Substitutions in a Minibinder Against a Deinococcus maricopensis NUDIX Hydrolase

The binder covers a surface of the Deinococcus maricopensis NUDIX hydrolase that is formed largely by strands and loops. It is rich in arginine and lysine, with exposed aromatic side chains among the charges. All structures and effects on binding described here were computed, and none was measured.

Target sequence: MAEPRIGVGSIVLRGDEILLVRERGRWSLPKGGLEAGELVQTGAIRETYEETGLRVETRELAFIVEFHAQTWGHHLQFFYVGREVGGTLGPRDPDKEVQEAKFIPIRQLREYLRFRPRLLALEAWLKERRPRHFVFDLDQEPAMLRKRRRVDGAADAVE

Starting binder sequence: MRFNFDPSDKRSAYDLLFLVIKHSSAKYGGGAEEYLSTLSEEDRLEYMLNVVDENLSRRELKRIAINRFGLSDEEFEQFMKALEELSQ

The two are predicted to dock like this:
């Protein structure tokens, strides 16, 4: 069944730092799949707690990332701004897949995040702080998925 | 088909990852093998790791690795560790 996979996650900031999680040695925003009967904001709160141990209230929508590729299917990922209201940093996920939750300096984002569609959306949102829907047709932009070669001062562009 | 996983060989983890991606992408029309063959080894690895990150839960990976490719539970855990090492 080829239907969009709905992902839900959050942006949690502390000053100039942002909350990320590490799973299988790779970093991402706290996020996961929407559950049956679950509203998107509820899912974002749940996934944030499970992956990071932090309890948040969702504020405004930060952004939506939509992408499609022949080999991946169709994905629609909703990210909300999360305001911390409790909890203690550390993964609580039932499958124990998350290895670490950590606040990192925003200026180091490109050292941590490798999935460019989400990185580009996050960077644009951090600069403009307004909700947007980012769309990536990855079959038409295959360079978007290639390994970035340098961190030399230019924004990573599709090559 | 039974995959003979060698936890001491990075190529073994790489090859199994490719088979998992090929299997998981079949429901989207195929073509993963042909597309991936056009990429450098480094770019191919990054692509496959992104597919795993975005498309496959640990539960789904385990089901494919064990049921489709015949890994034991121990071999699966070794595979997951090897994937982390590949991602450095």
């Amino acid at each position: 069944m080829a239907e969009p996979r709905i992902g839900v996650g959050s942006i949690v900031l502390r000053g100039d730092e942002i909350l990320l999680v590490r799973e299988r040695g790779r970093w991402s925003l706290p996020k996961g799949g929407l559950e049956a009967g679950e509203l998107v904001q509820t899912g974002a709160i749940r996934e944030t707690y499970e992956e990071t141990g932090l309890r948040v209230e969702t504020r405004e929508l930060a952004f939506i990332v939509e992408f499609h590729a022949q080999t991946w299917g169709h994905h629609l990922q909703f990210f909300y701004v999360g305001r911390e209201v409790g909890g203690t940093l550390g993964p609580r996920d039932p499958d124990k897949e998350v290895q670490e939750a950590k606040f990192i300096p925003i200026r180091q984002l490109r050292e941590y995040l490798r999935f460019r569609p989400r990185l580009l959306a996050l960077e644009a949102w951090l600069k403009e702080r307004r909700p947007r829907h980012f769309v990536f047709d990855l079959d038409q932009e295959p360079a978007m998925l290639r390994k970035r070669r340098r961190v030399d001062g230019a924004a990573d562009a599709v090559e | 088909m039974r995959f003979n996983f060698d936890p001491s060989d990075k190529r073994s983890a790489y090859d199994l990852l490719f088979l998992v991606i090929k299997h998981s992408s079949a429901k989207y029309g195929g073509g993963a093998e042909e597309y991936l063959s056009t990429l450098s080894e480094e770019d191919r690895l990054e692509y496959m790791l992104n597919v795993v990150d975005e498309n496959l839960s640990r539960r789904e990976l385990k089901r494919i690795a064990i049921n489709r490719f015949g890994l034991s539970d121990e071999e699966f855990e070794q595979f997951m560790k090897a994937l982390e090492e590949l991602s450095q």

The binder had 88 residues in five helices, with helix 3 at the center of the interface. Each mutant was made from the best design so far and compared with it. Substitutions always refer to the binder.

1. The first mutant was S25G+A32V+D53K+E84D. S25 and A32 lay against the target's T71, while D53 and E84 formed salt bridges with its R26 and R22, respectively. Predicted affinity decreased, and the mutant was dropped. Both bridges disappeared, although K53 paired with target E23, and G25 lost touch with T71. Weaker pairing with the arginines was a plausible cause, but no substitution could be singled out.

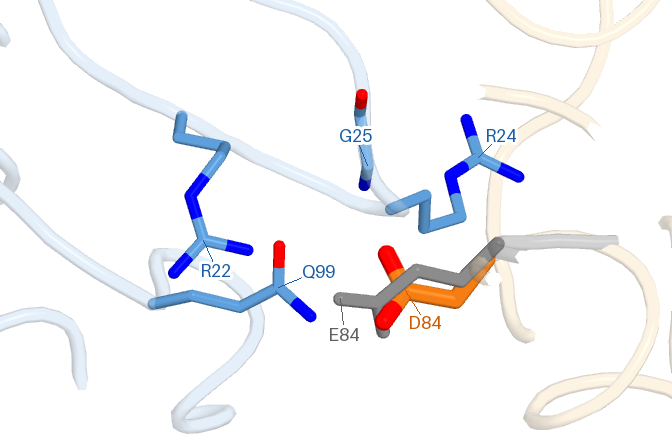
E84D near target R22, R24, G25 and Q99, with the old side chain gray, the new one orange and target residues blue. These views use one predicted model apiece and draw its polar contacts as dashes; the text follows the consensus of the predictions, so the two can differ.

2. In S25A+N50D+M80E+S87N, the replaced residues had touched the target at T71 (S25), at R26, W72 and F115 (N50), at R24 (M80) and at R26 (S87). This mutant scored below the starting design and was discarded. D50 bridged to target R26 but left W72, E80 found no stable partner, and N87 added hydrogen bonds. These mixed changes did not identify the cause.

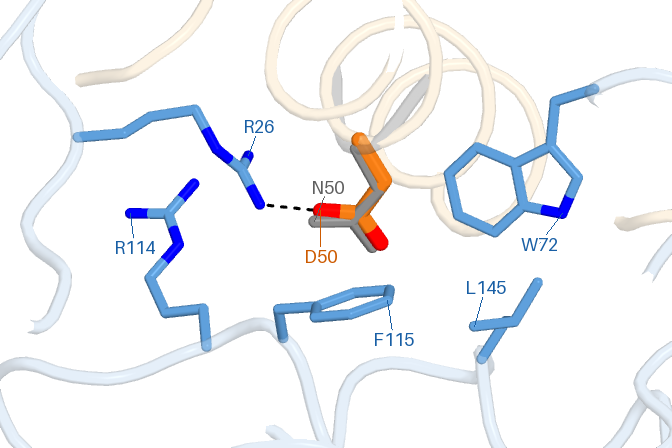
N50D beside target R26, W72, R114, F115 and L145.

3. Y47I replaced a helix 3 tyrosine that hydrogen-bonded to target T71 and W72 and rested on W72 and L145. The substitution was predicted to be tolerated, but was not retained. Isoleucine kept both nonpolar contacts without the hydrogen bonds, suggesting that packing mattered more here.

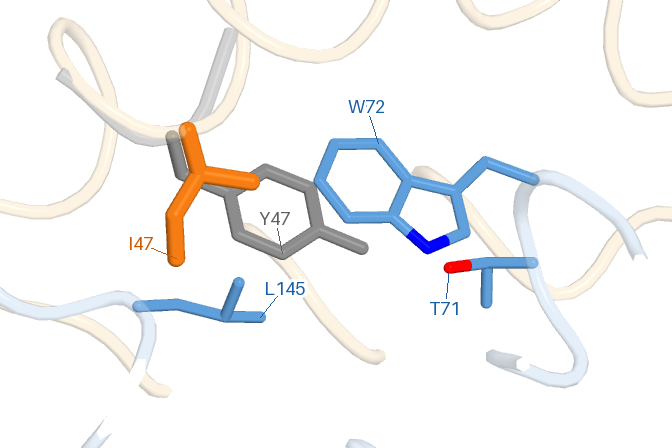
Y47I with target T71, W72 and L145.

4. D53K+E54A altered adjacent acids in helix 3. D53 paired with the target's R26; E54 paired with its K31 and R118, hydrogen-bonded to Q77, and lay against F67, W72 and F115. The predicted effect was strongly negative, and the pair was rejected. No bound arrangement could be modelled with confidence. Removing two negative charges and adding a positive one probably suited this basic patch poorly, although their separate costs were unknown.

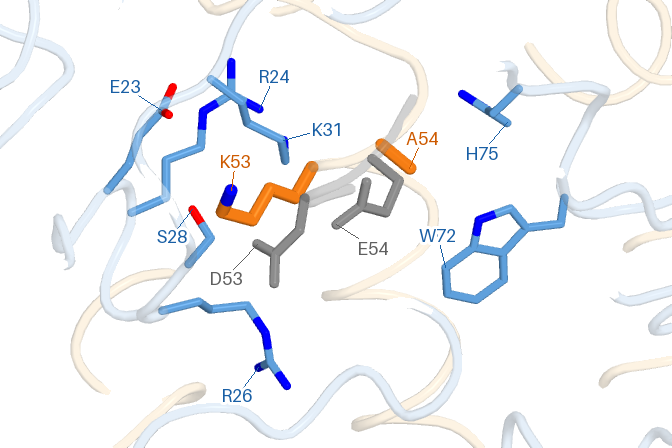
D53K+E54A amid target E23, R24, R26, S28, K31, W72 and H75.

5. I21V+A32V changed I21 in helix 1, which had no lasting target contact, and A32 in helix 2, which touched target T71. Predicted affinity increased, making this the best design so far. V32 still met T71, V21 stayed off the interface, and binder S25 gained a hydrogen bond to the T71 backbone. The helices may have settled differently, but the contacts did not clearly explain the gain or assign it to either valine.

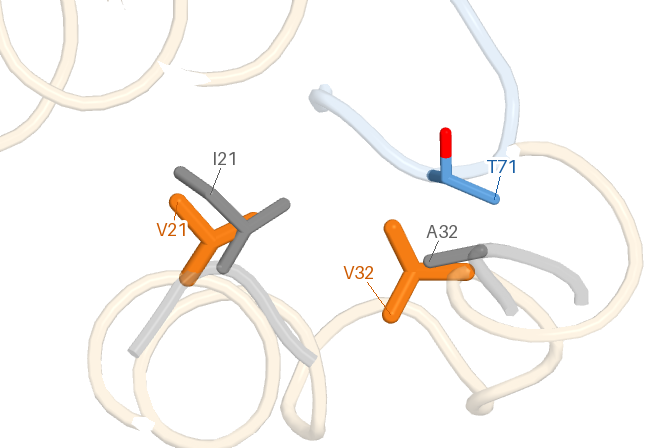
I21V+A32V, shown with target T71.

6. Y28I removed a helix 1 ring that spanned target T71, W72 and G73. Predicted affinity was essentially unchanged, and tyrosine was kept. Isoleucine still reached W72 and G73, so a smaller hydrophobic group apparently sufficed on this loop.

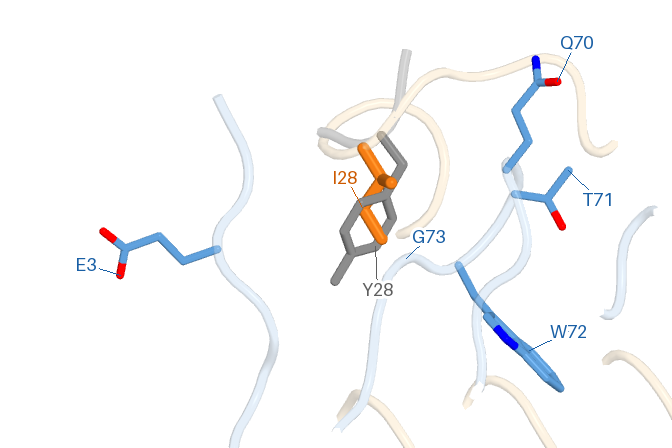
Y28I near target E3, Q70, T71, W72 and G73.

7. N50D was next made alone. The helix 3 asparagine hydrogen-bonded to target R26 and contacted W72 and F115. The mutant scored level with the best design so far and was set aside. Aspartate formed a salt bridge with R26 and kept F115 but lost W72, perhaps an even trade. This result made N50D less likely to be the sole cause of the decline in mutant 2.

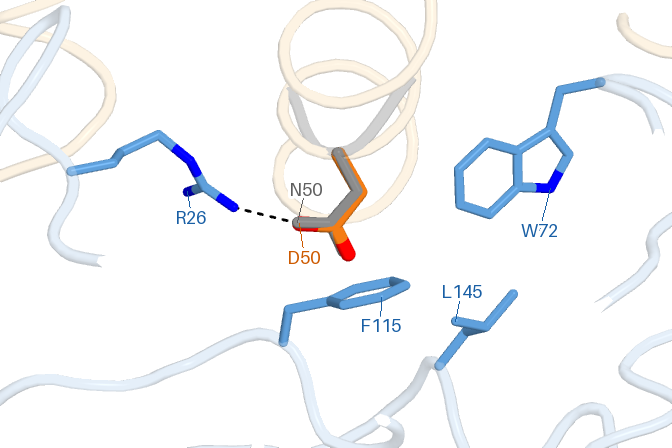
N50D among target R26, W72, F115 and L145.

8. Y47F deleted the hydroxyl of a residue that, in the current design, hydrogen-bonded to target T71 and touched L145. The predicted effect was neutral, and Y47 stayed. Phenylalanine preserved the L145 contact. As with isoleucine, hydrophobic bulk seemed sufficient without the hydrogen bond.

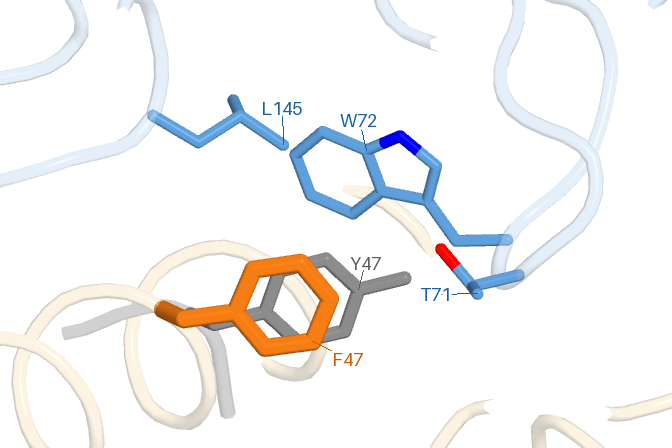
Y47F beside target T71, W72 and L145.

9. S37A+S87A replaced two serines. S37 in helix 2 had no steady partner, whereas S87 in helix 5 touched target R26 and hydrogen-bonded through its backbone to R114. The pair was predicted to be tolerated and was not carried forward. A87 preserved both interactions, which evidently needed no side-chain hydroxyl, and A37 made none.

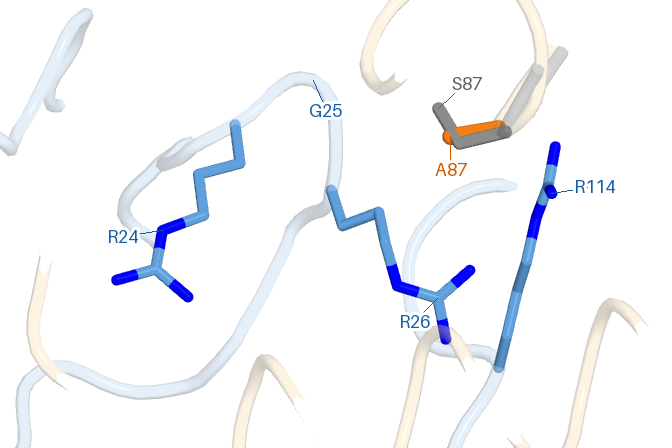
S87A near target R24, G25, R26 and R114.

10. V52L+R58L involved two residues that formed hydrogen bonds through their backbones, V52 with target R24 and R58 with target E97. Each also leaned on its partner. Predicted affinity hardly moved, so neither substitution was kept. Both hydrogen bonds survived, although L52 no longer packed against R24. Reliance on the main chain probably explained the tolerance.

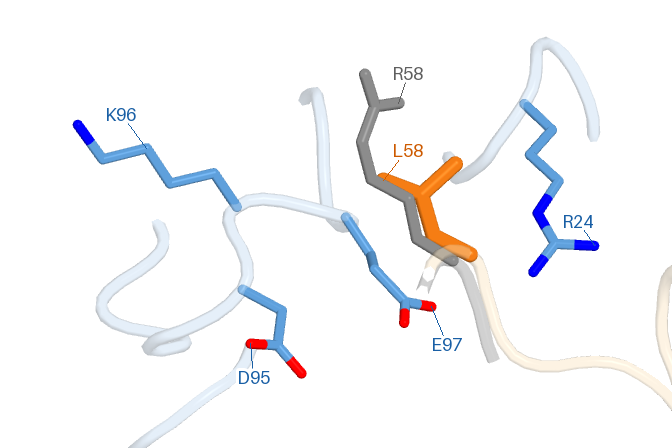
R58L with target R24, D95, K96 and E97.

11. E42S+Q88F changed E42 in helix 3, which lay against target K147, and the terminal Q88, which grazed R114 and K147. The mutant scored on a par with the best design so far and was not adopted. S42 largely withdrew from K147, while the F88 backbone hydrogen-bonded to it. These and scattered changes elsewhere may have offset one another.

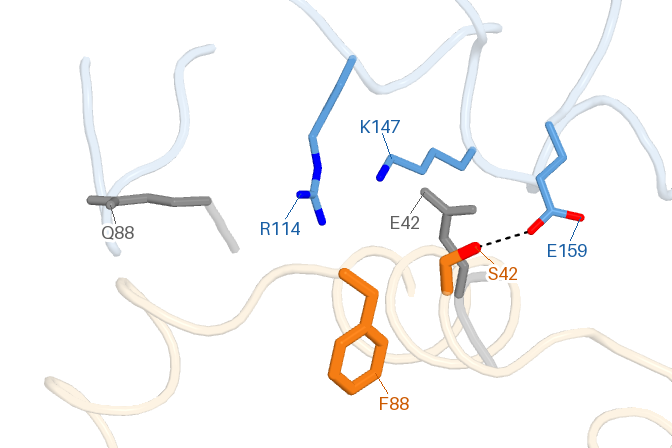
E42S+Q88F near target R114, K147 and E159.

12. E84Q+Q88Y paired a helix 5 substitution with another at the terminus. E84 bridged to target R22, covered R24 and G25, and hydrogen-bonded to Q99; Q88 made only glancing contacts. No appreciable effect was predicted, and both original residues remained. Q84 kept everything except the salt bridge, and Y88 merely brushed R114. The charge at 84 thus seemed dispensable. Its length may matter more, since the shorter aspartate in mutant 1 also lost the packing.

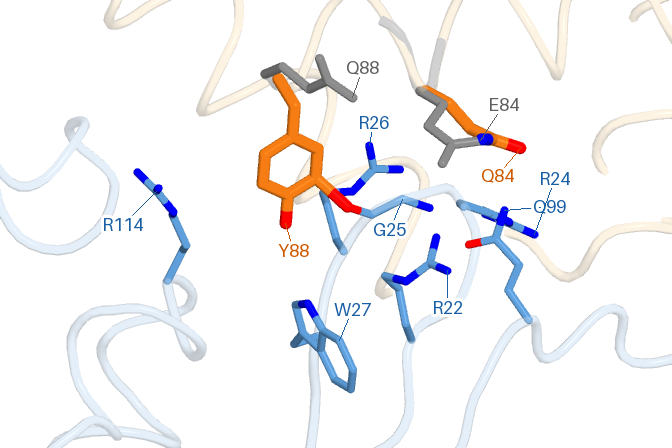
E84Q+Q88Y with target R22, R24, G25, R26, W27, Q99 and R114.

13. Y28L+R58T revisited the tyrosine on target T71, W72 and G73 and the arginine beside target E97. The combination was predicted neither to improve nor to impair binding, and was left behind. L28 touched only W72, while T58 retained the E97 contacts and added hydrogen bonds to R24 and E97. Both positions appeared permissive, provided that these basic contacts survived.

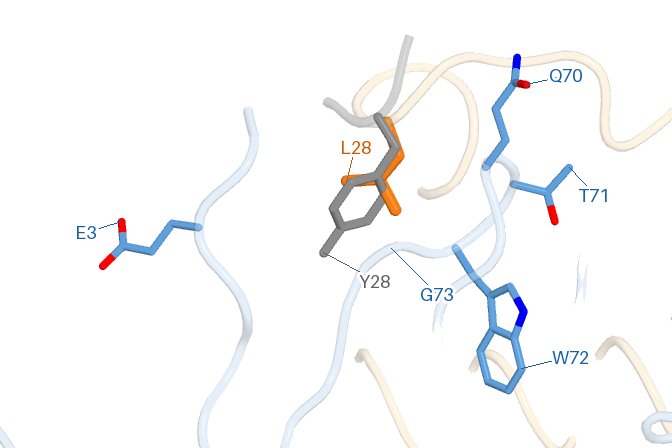
Y28L near target E3, Q70, T71, W72 and G73.

14. M80E placed an acid in helix 5, where methionine had rested on target R24. The substitution was predicted to be advantageous and entered the best design so far. Glutamate kept the packing and added a salt bridge, a likely source of the gain, since its methylene groups can lie along an arginine while its carboxylate meets the charge. In mutant 2 it had made no such contact, so the benefit apparently depended on its surroundings.

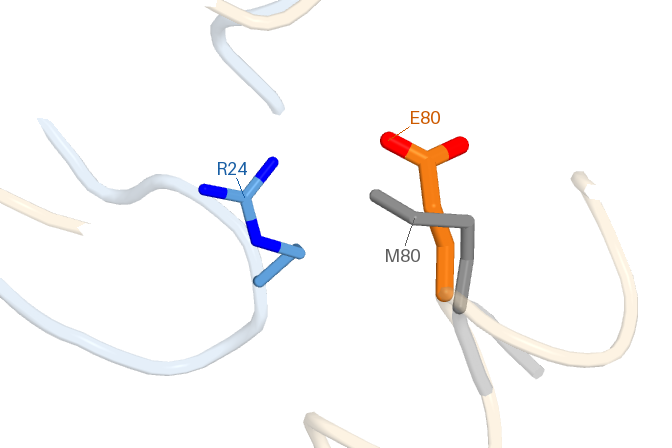
M80E beside target R24.

15. S8D+S57N changed two loop residues, of which S8 had no steady contact and S57 only skimmed target E97. Predicted affinity stayed about the same, and the pair was not retained at this stage. Neither new side chain gained a partner. Binder E80 lost its contacts with target R24 without an evident penalty, which cast some doubt on how much that bridge alone contributed.

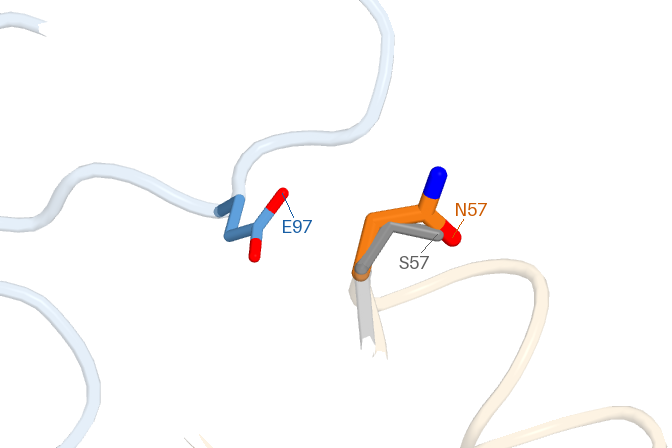
S57N with target E97.

16. Y35W+L56Y enlarged two marginal residues: Y35 in helix 2, just reaching target P142, and L56 in a loop, just reaching R5 and E97. The predicted effect was negligible, so the best design so far stood. W35 settled against P142, but Y56 remained peripheral. Extra bulk at these edges seemed to add little.

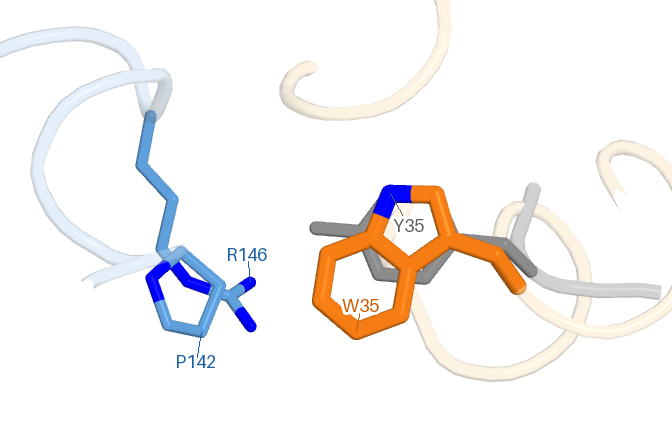
Y35W near target P142 and R146.

17. S8D+S24R+V51Y+S57N combined the two loop substitutions with changes at S24 in helix 1, which had no stable contact, and V51 in helix 3, which touched target W72. The mutant scored above the best design so far and replaced it. Y51 packed against both T71 and W72 and hydrogen-bonded to the T71 backbone, while the binder's new R24 sat near the like charge of target R5. Since S8D+S57N had been neutral, the fuller coverage by tyrosine was the likeliest explanation, although V51Y was never separated from S24R.

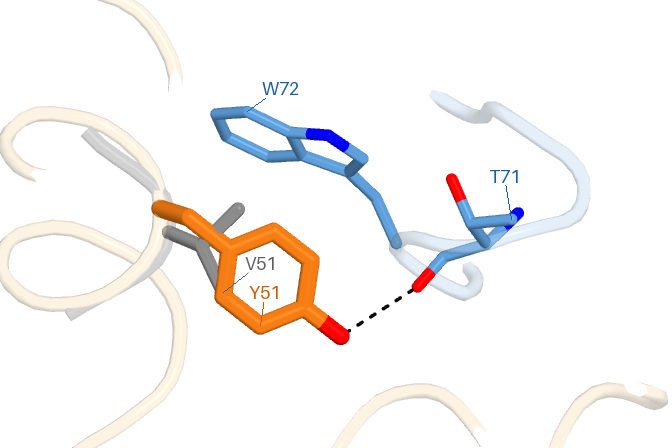
V51Y with target T71 and W72.

Mutant 17 was the best design overall. It carried S8D+I21V+S24R+A32V+V51Y+S57N+M80E and scored far above the starting design, with a confidently predicted interface.

Final binder sequence: MRFNFDPDDKRSAYDLLFLVVKHRSAKYGGGVEEYLSTLSEEDRLEYMLNYVDENLNRRELKRIAINRFGLSDEEFEQFEKALEELSQ

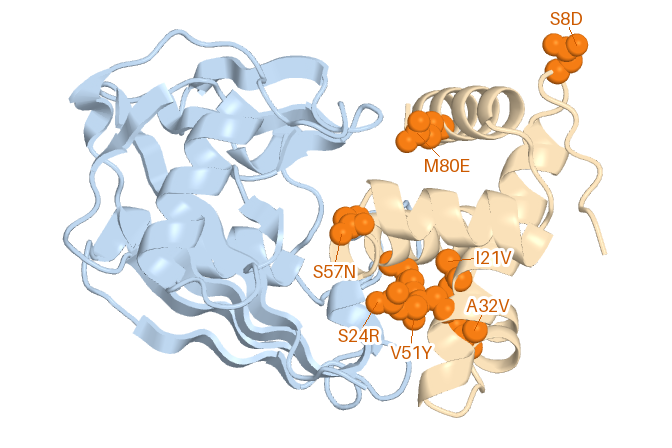
The final complex, with the target pale blue, the binder pale orange and side chains that differ from the start as orange spheres.

For this target, the predictions favor an acidic helix 3 facing the basic surface. Binder D53 paired with target R26, and E54 with K31 and R118. Binder E46 and E60, never varied, added bridges to target R26 and R114 and to R5, respectively. In helix 5, the predictions favor glutamate at 80 against target R24, and accept glutamate or glutamine at 84, near R24, G25 and Q99.

Around target T71 and W72, they favor hydrophobic coverage, probably best with tyrosine at binder position 51 and with the valines at 21 and 32 kept together. Position 47 accepted tyrosine, phenylalanine or isoleucine against target L145, position 28 accepted tyrosine, isoleucine or leucine, and position 50 accepted asparagine or aspartate. Positions 52 and 58, which bonded through the backbone, were flexible, and larger side chains at 35, 56 and 88 brought no predicted gain. The chief thing to avoid is stripping negative charge from positions 53 and 54: both mutants with lysine at 53 were predicted to impair binding, and the one that also lacked E54 did so severely.